The binding site on the phosphohistidine phosphatase SixA from Nitrospirota poses a problem of mixed chemistry. Exposed aliphatic and aromatic side chains lie among serines, amides and charged groups, so a binder has to cover nonpolar surface without depriving the neighbouring polar atoms of hydrogen-bond partners.

Target sequence: MNCLLLRHGIAVSSEEWNGSERERPLTNEGITKTGQVAAGLKRIGMKPTHILCSPLIRTQQTAEITKETLQIKATIQLCPELVYDQSPILLFSILQGLPQDAVVMCVGHEPHLGQTAALMIFGKNSSGLAVKKAGACHISFEGNVGIGRGQLEWWMAPAQLRALH

Starting minibinder sequence: MTKEEFEELEKELLRQYLIVRNNPNNLKLREKLIRIAKEVAKESGNKEVEQVVEKAEREYEEVKARQ

The 67-residue binder met the target through helices 1 and 3. Each design was made from the reference, meaning the best design so far, and compared with it. All structures and all effects on binding described here were predicted by computation, not measured.

## Design 1: E48K

Binder Glu48, in helix 3, touched target Ile89 and hydrogen-bonded to Asn125 and, through its backbone, Ser87. E48K scored below the reference, which was then the starting design. The variant could not be placed reliably, possibly because lysine cannot accept a hydrogen bond from Asn125.

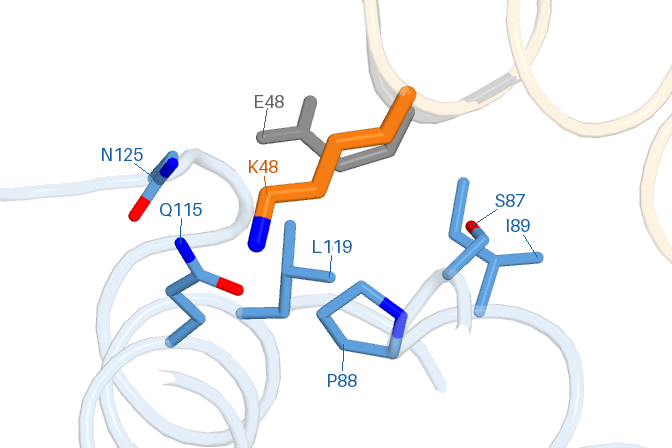
E48K overlaid on the reference pose, with the old side chain gray, the new one orange and target residues, including Ser87, Ile89 and Asn125, blue. The close-ups each come from a single predicted structure, whose polar contacts are dashed; some don't hold up in repeat predictions, and the text doesn't count them.

## Design 2: Y17R

In binder helix 1, Tyr17 lay against target Glu81 and Leu90 and hydrogen-bonded to the glutamate. Y17R was predicted to be damaging. No dependable binding mode emerged, suggesting that a charge complementary to Glu81 could not stand in for the phenol ring.

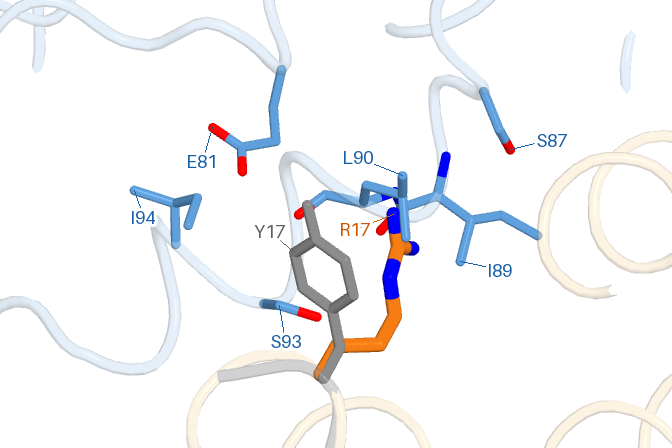
Y17R overlaid on the reference pose near target Glu81 and Leu90.

## Design 3: L14Q

Binder Leu14, also in helix 1, contacted target Ile89, Phe92 and Ser93, with a backbone hydrogen bond to the serine. The L14Q design scored below the reference. Its placement was uncertain, and a flexible amide probably covered this largely nonpolar patch poorly.

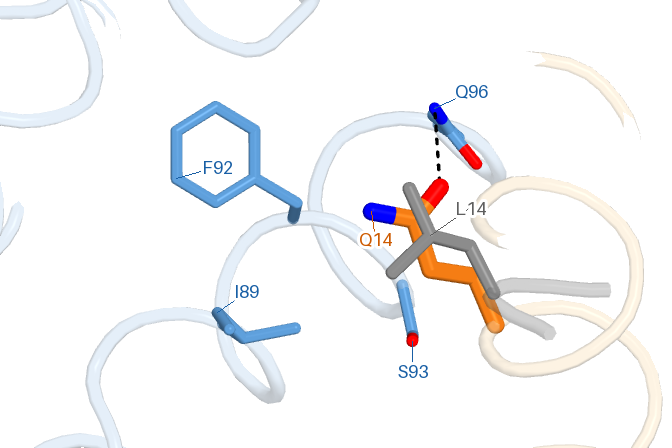
L14Q beside target Ile89, Phe92 and Ser93.

## Design 4: R21H

R21H replaced a helix 1 arginine that formed a salt bridge with target Glu81 and touched Ile94. The substitution was predicted to be damaging, and the complex was poorly defined. Histidine, shorter and mostly neutral, presumably could not maintain the ion pair.

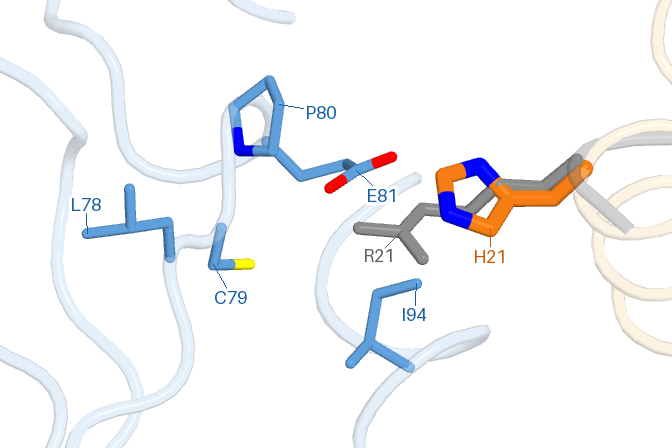
R21H overlaid on the reference pose near target Glu81 and Ile94.

## Design 5: Y17K

Y17K put lysine in place of the binder tyrosine that engaged target Glu81 and Leu90. It scored below the reference and gave no trustworthy model of the complex. As with arginine, positive charge appeared insufficient to replace the ring and its hydroxyl.

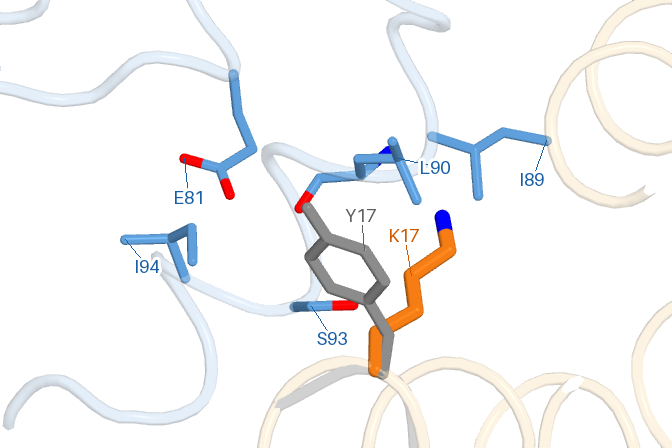
Y17K overlaid on the reference pose near target Glu81 and Leu90.

## Design 6: K11Q

Binder Lys11, in helix 1, had no consistent contact with the target. K11Q scored far above the starting design and became the reference. Gln11 formed a hydrogen bond with target Gln96. An amide can both donate and accept hydrogen bonds, which probably suited it to a partner of the same kind.

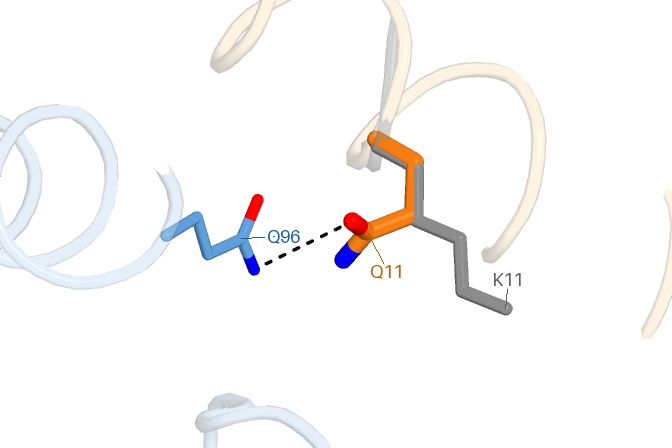
K11Q beside target Gln96.

## Design 7: L14P

In the new reference, binder Leu14 rested against target Phe92 and Ser93 and retained its backbone hydrogen bond to Ser93. L14P was predicted to be severely damaging, and no clear binding orientation remained. Proline lacks a backbone amide hydrogen and likely distorted helix 1 where it crossed the target.

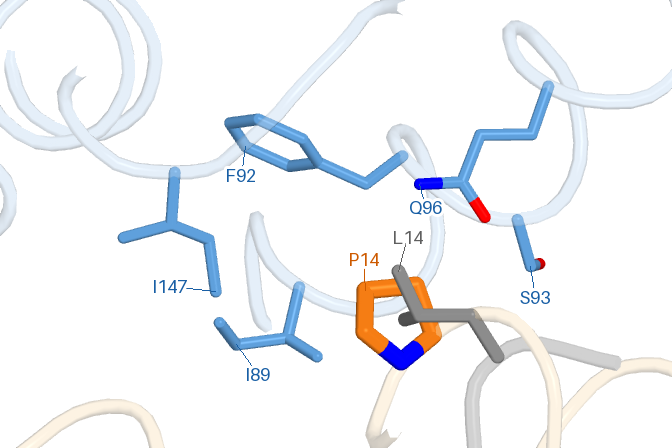
L14P beside target Phe92 and Ser93.

## Design 8: L14H/V49F

L14H/V49F changed both binder Leu14, next to target Phe92 and Ser93, and binder Val49, which touched target Ile89 from helix 3. The pair scored above the reference and was carried forward. His14 kept both neighbours and hydrogen-bonded to Ser93 through its side chain, while Phe49 reached target Ile147 as well as Ile89.

Elsewhere, binder Glu10 gained contacts with target Gly146 and the Ile147 backbone, and binder Gln11 with target Asn144, while binder Glu48 lost its contact with target Pro88. Histidine may offer a flat packing surface that glutamine lacks, but this design alone could not apportion credit between the substitutions.

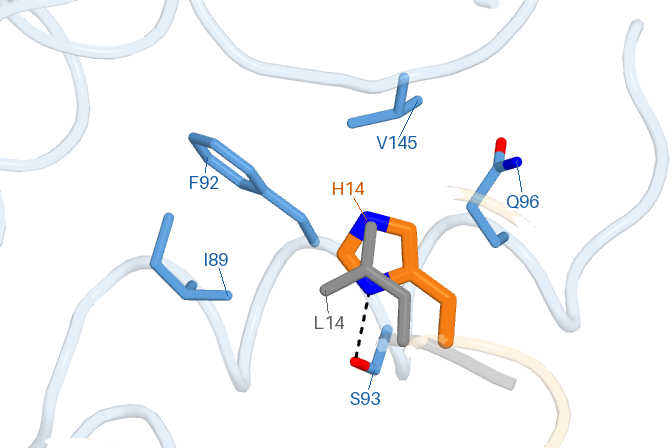
L14H beside target Phe92, Ser93 and Gln96.

## Design 9: Y17N/R21V

Binder Tyr17 and Arg21 both engaged target Glu81, and between them covered target Leu90, Ser93 and Ile94. Y17N/R21V scored far below the reference, with no reliable docking. Both replacements were probably too short to reach Glu81, although their separate effects were not resolved.

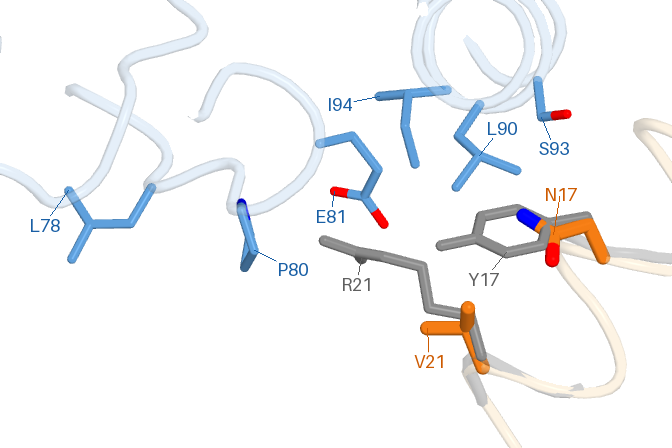
Y17N/R21V overlaid on the reference pose near target Glu81, Leu90 and Ile94.

## Design 10: Y17L

Y17L introduced an aliphatic side chain where binder Tyr17 had hydrogen-bonded to target Glu81 and touched Leu90 and Ser93. It was predicted to be strongly damaging. Leu17 still met Leu90 and Ser93 but not Glu81. In helix 3, binder Val52 lost target Leu90 and binder Lys55 lost its hydrogen bond to target Gln86, suggesting a wider shift in the interface.

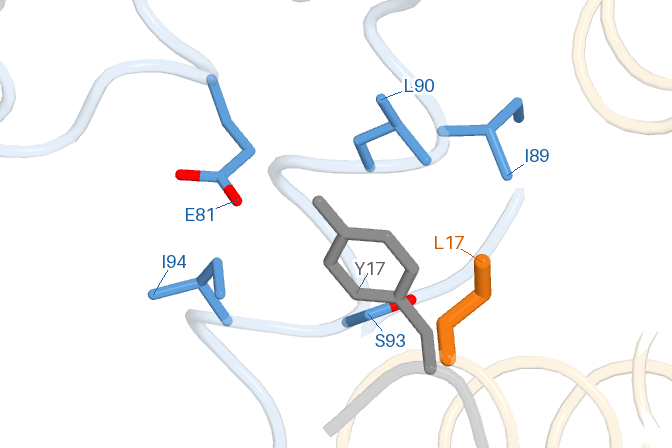
Y17L beside target Glu81, Leu90 and Ser93.

## Design 11: Y17V

The same binder tyrosine, with its contacts to target Glu81, Leu90 and Ser93, was next replaced by valine. Y17V scored below the reference. Val17 kept Leu90 and Ser93, so the loss of Glu81 was again a likely cause. The helix 3 contacts survived, which may explain why the penalty was smaller than with leucine.

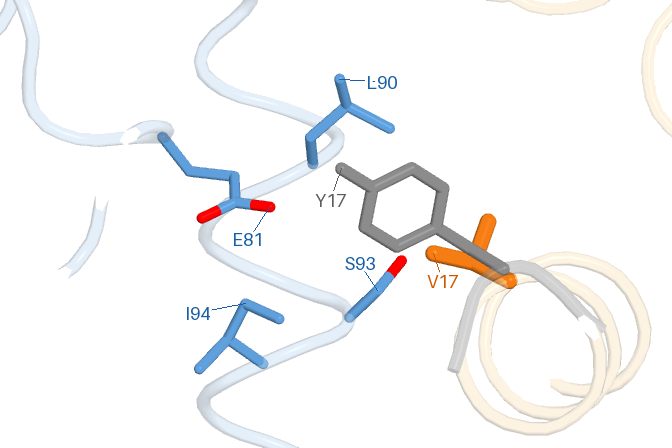
Y17V beside target Glu81, Leu90 and Ser93.

## Design 12: E10M

Binder Glu10, in helix 1, lay against target Gly146 and hydrogen-bonded to the backbone of Ile147. With E10M, the design scored far below the reference. Met10 only grazed Ile147, and binder Gln11, Asn46 and Glu48 lost contacts with target Asn144, Gly123 and Leu119, respectively. The carboxylate probably anchored the binder to the loop backbone in a way that a thioether could not.

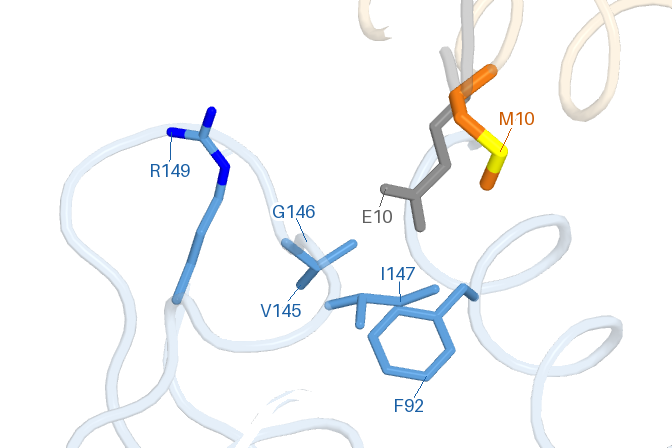
E10M beside target Gly146 and Ile147.

## Design 13: F6W

F6W enlarged the aromatic residue near the start of binder helix 1 that contacted target Ile147. The substitution was predicted to be damaging. Trp6 made no persistent contact with the target, perhaps because the bulkier indole could not occupy the position of the phenyl ring.

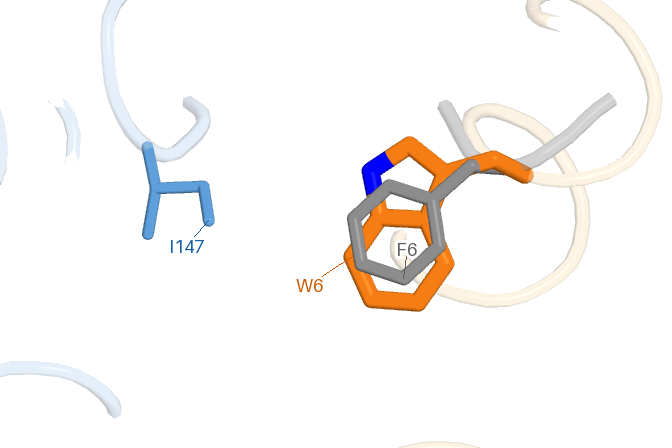
F6W beside target Ile147.

## Design 14: E7F

Binder Glu7, in helix 1, formed a salt bridge with target Arg149. E7F was predicted to be advantageous, and this design became the reference. Phe7 lay against target Asn144 and Arg149. Binder Glu10 added packing with target Ile147, and the backbones of binder Gln11 and Arg15 gained hydrogen bonds to target Gln96. Exposed salt bridges often contribute little, and a ring against these planar polar groups may have seated the helix more closely.

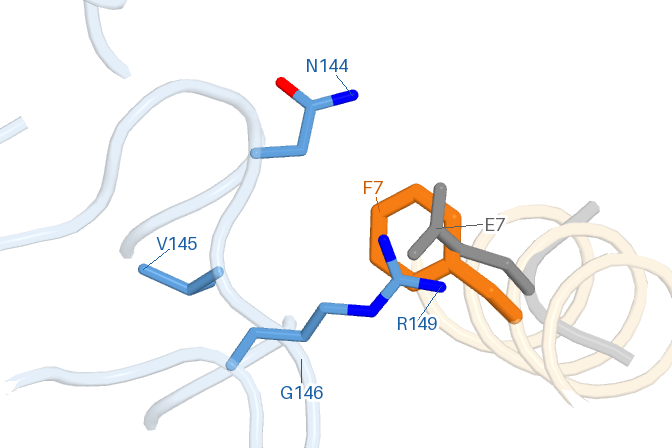
E7F beside target Asn144 and Arg149.

## Design 15: F7D/Y17E

F7D/Y17E replaced two binder rings with acids: Phe7, next to target Asn144 and Arg149, and Tyr17, next to target Glu81, Leu90 and Ser93. The design scored far below the reference and had no well-defined position on the target. Lost aromatic packing and repulsion between Glu17 and Glu81 were plausible causes, but neither substitution was tested alone.

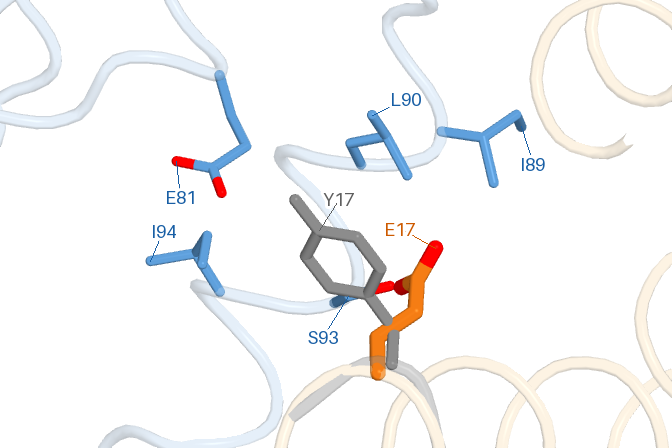
Y17E overlaid on the reference pose near target Glu81, Leu90 and Ser93.

## Design 16: R21W

Binder Arg21 still paired with target Glu81 and touched Ile94. R21W was predicted to be highly damaging. Trp21 only brushed target Gln77, Glu81 and Ile94, and the backbone hydrogen bonds from binder Gln11 and Arg15 to target Gln96 disappeared. Together with R21H, this suggested that the position needed a long cationic side chain.

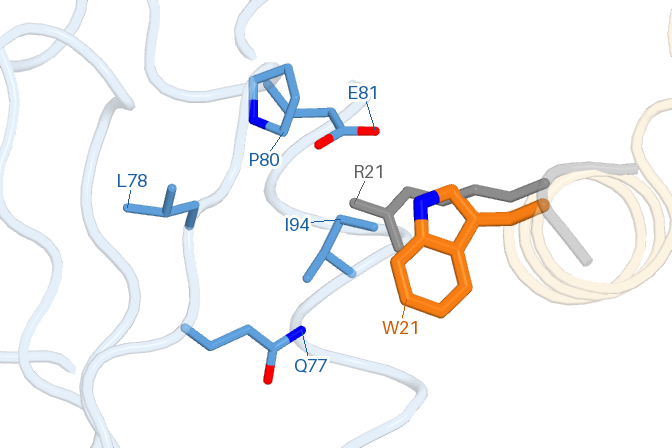
R21W beside target Gln77, Glu81 and Ile94.

## Design 17: F49V

F49V restored the original valine where binder Phe49 spanned target Ile89 and Ile147. It was predicted to be tolerated, scoring about level with the reference, which kept Phe49. Val49 touched only Ile89, binder Gln11 and Arg15 lost their hydrogen bonds to target Gln96, and binder Phe7 gained contact with target Gly146. The result implied that L14H supplied most of the gain in design 8, although the background now also contained Phe7.

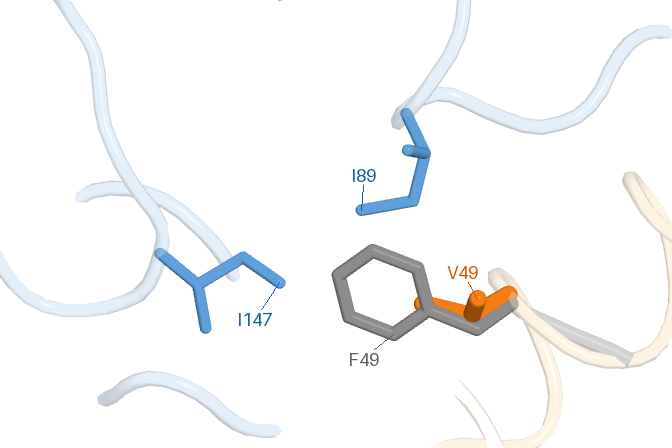
F49V beside target Ile89 and Ile147.

## Design 18: H14K

Binder His14 contacted target Phe92, Ser93 and Gln96, hydrogen-bonding to both the side chain and the backbone of Ser93. H14K scored far below the reference, and the complex could not be modelled with confidence. A flexible, charged lysine probably reproduced neither the packing of leucine nor the combined packing and hydrogen bonding of histidine.

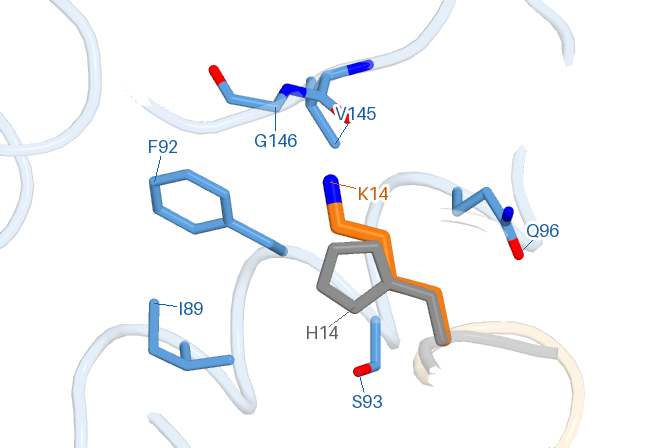
H14K overlaid on the reference pose near target Phe92, Ser93 and Gln96.

## Design 19: R15K

Binder Arg15, in helix 1, met the target only through a backbone hydrogen bond to Gln96. R15K scored about the same as the reference and was not carried forward. Lys15 kept that bond, as expected for a main-chain interaction. Binder Phe7 gained contact with target Gly146, while binder Gln11 lost its backbone bond to Gln96.

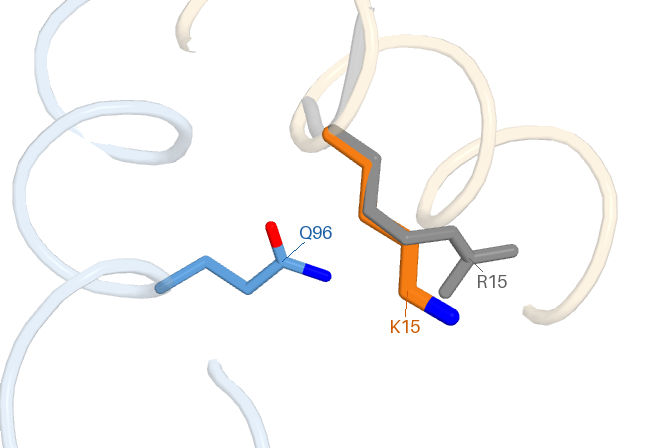
R15K beside target Gln96.

## The final design and the site's preferences

Design 14 was the best overall. It carried E7F/K11Q/L14H/V49F and scored far above the starting design, with a confidently predicted interface.

Final sequence: MTKEEFFELEQELHRQYLIVRNNPNNLKLREKLIRIAKEVAKESGNKEFEQVVEKAEREYEEVKARQ

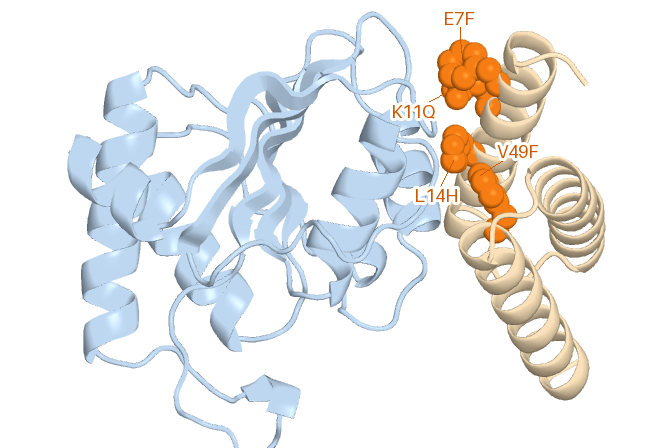
The final complex, with the target pale blue, the binder pale orange and the side chains that differ from the start as orange spheres.

The predictions favored an interface carried mainly by binder helix 1. At one end, Tyr17 and Arg21 combined polar bonds to target Glu81 with cover for Leu90 and Ile94, and every replacement tried scored lower. In the middle, the preferred binder residues were a neutral amide at position 11, facing target Gln96, and histidine at position 14, able to pack against target Phe92 while bonding to Ser93. At the other end, the target loop from Asn144 to Arg149 was best matched by phenyl rings at binder positions 6 and 7 and a carboxylate at position 10.

In binder helix 3, glutamate was preferred to lysine at position 48, near target Asn125, whereas position 49 accepted either valine or phenylalanine against target Ile89. Position 15 in helix 1 likewise accepted arginine or lysine. The predictions argued against tryptophan at binder position 6, methionine at 10, and proline, lysine or glutamine at 14, and most consistently against giving up either partner of target Glu81.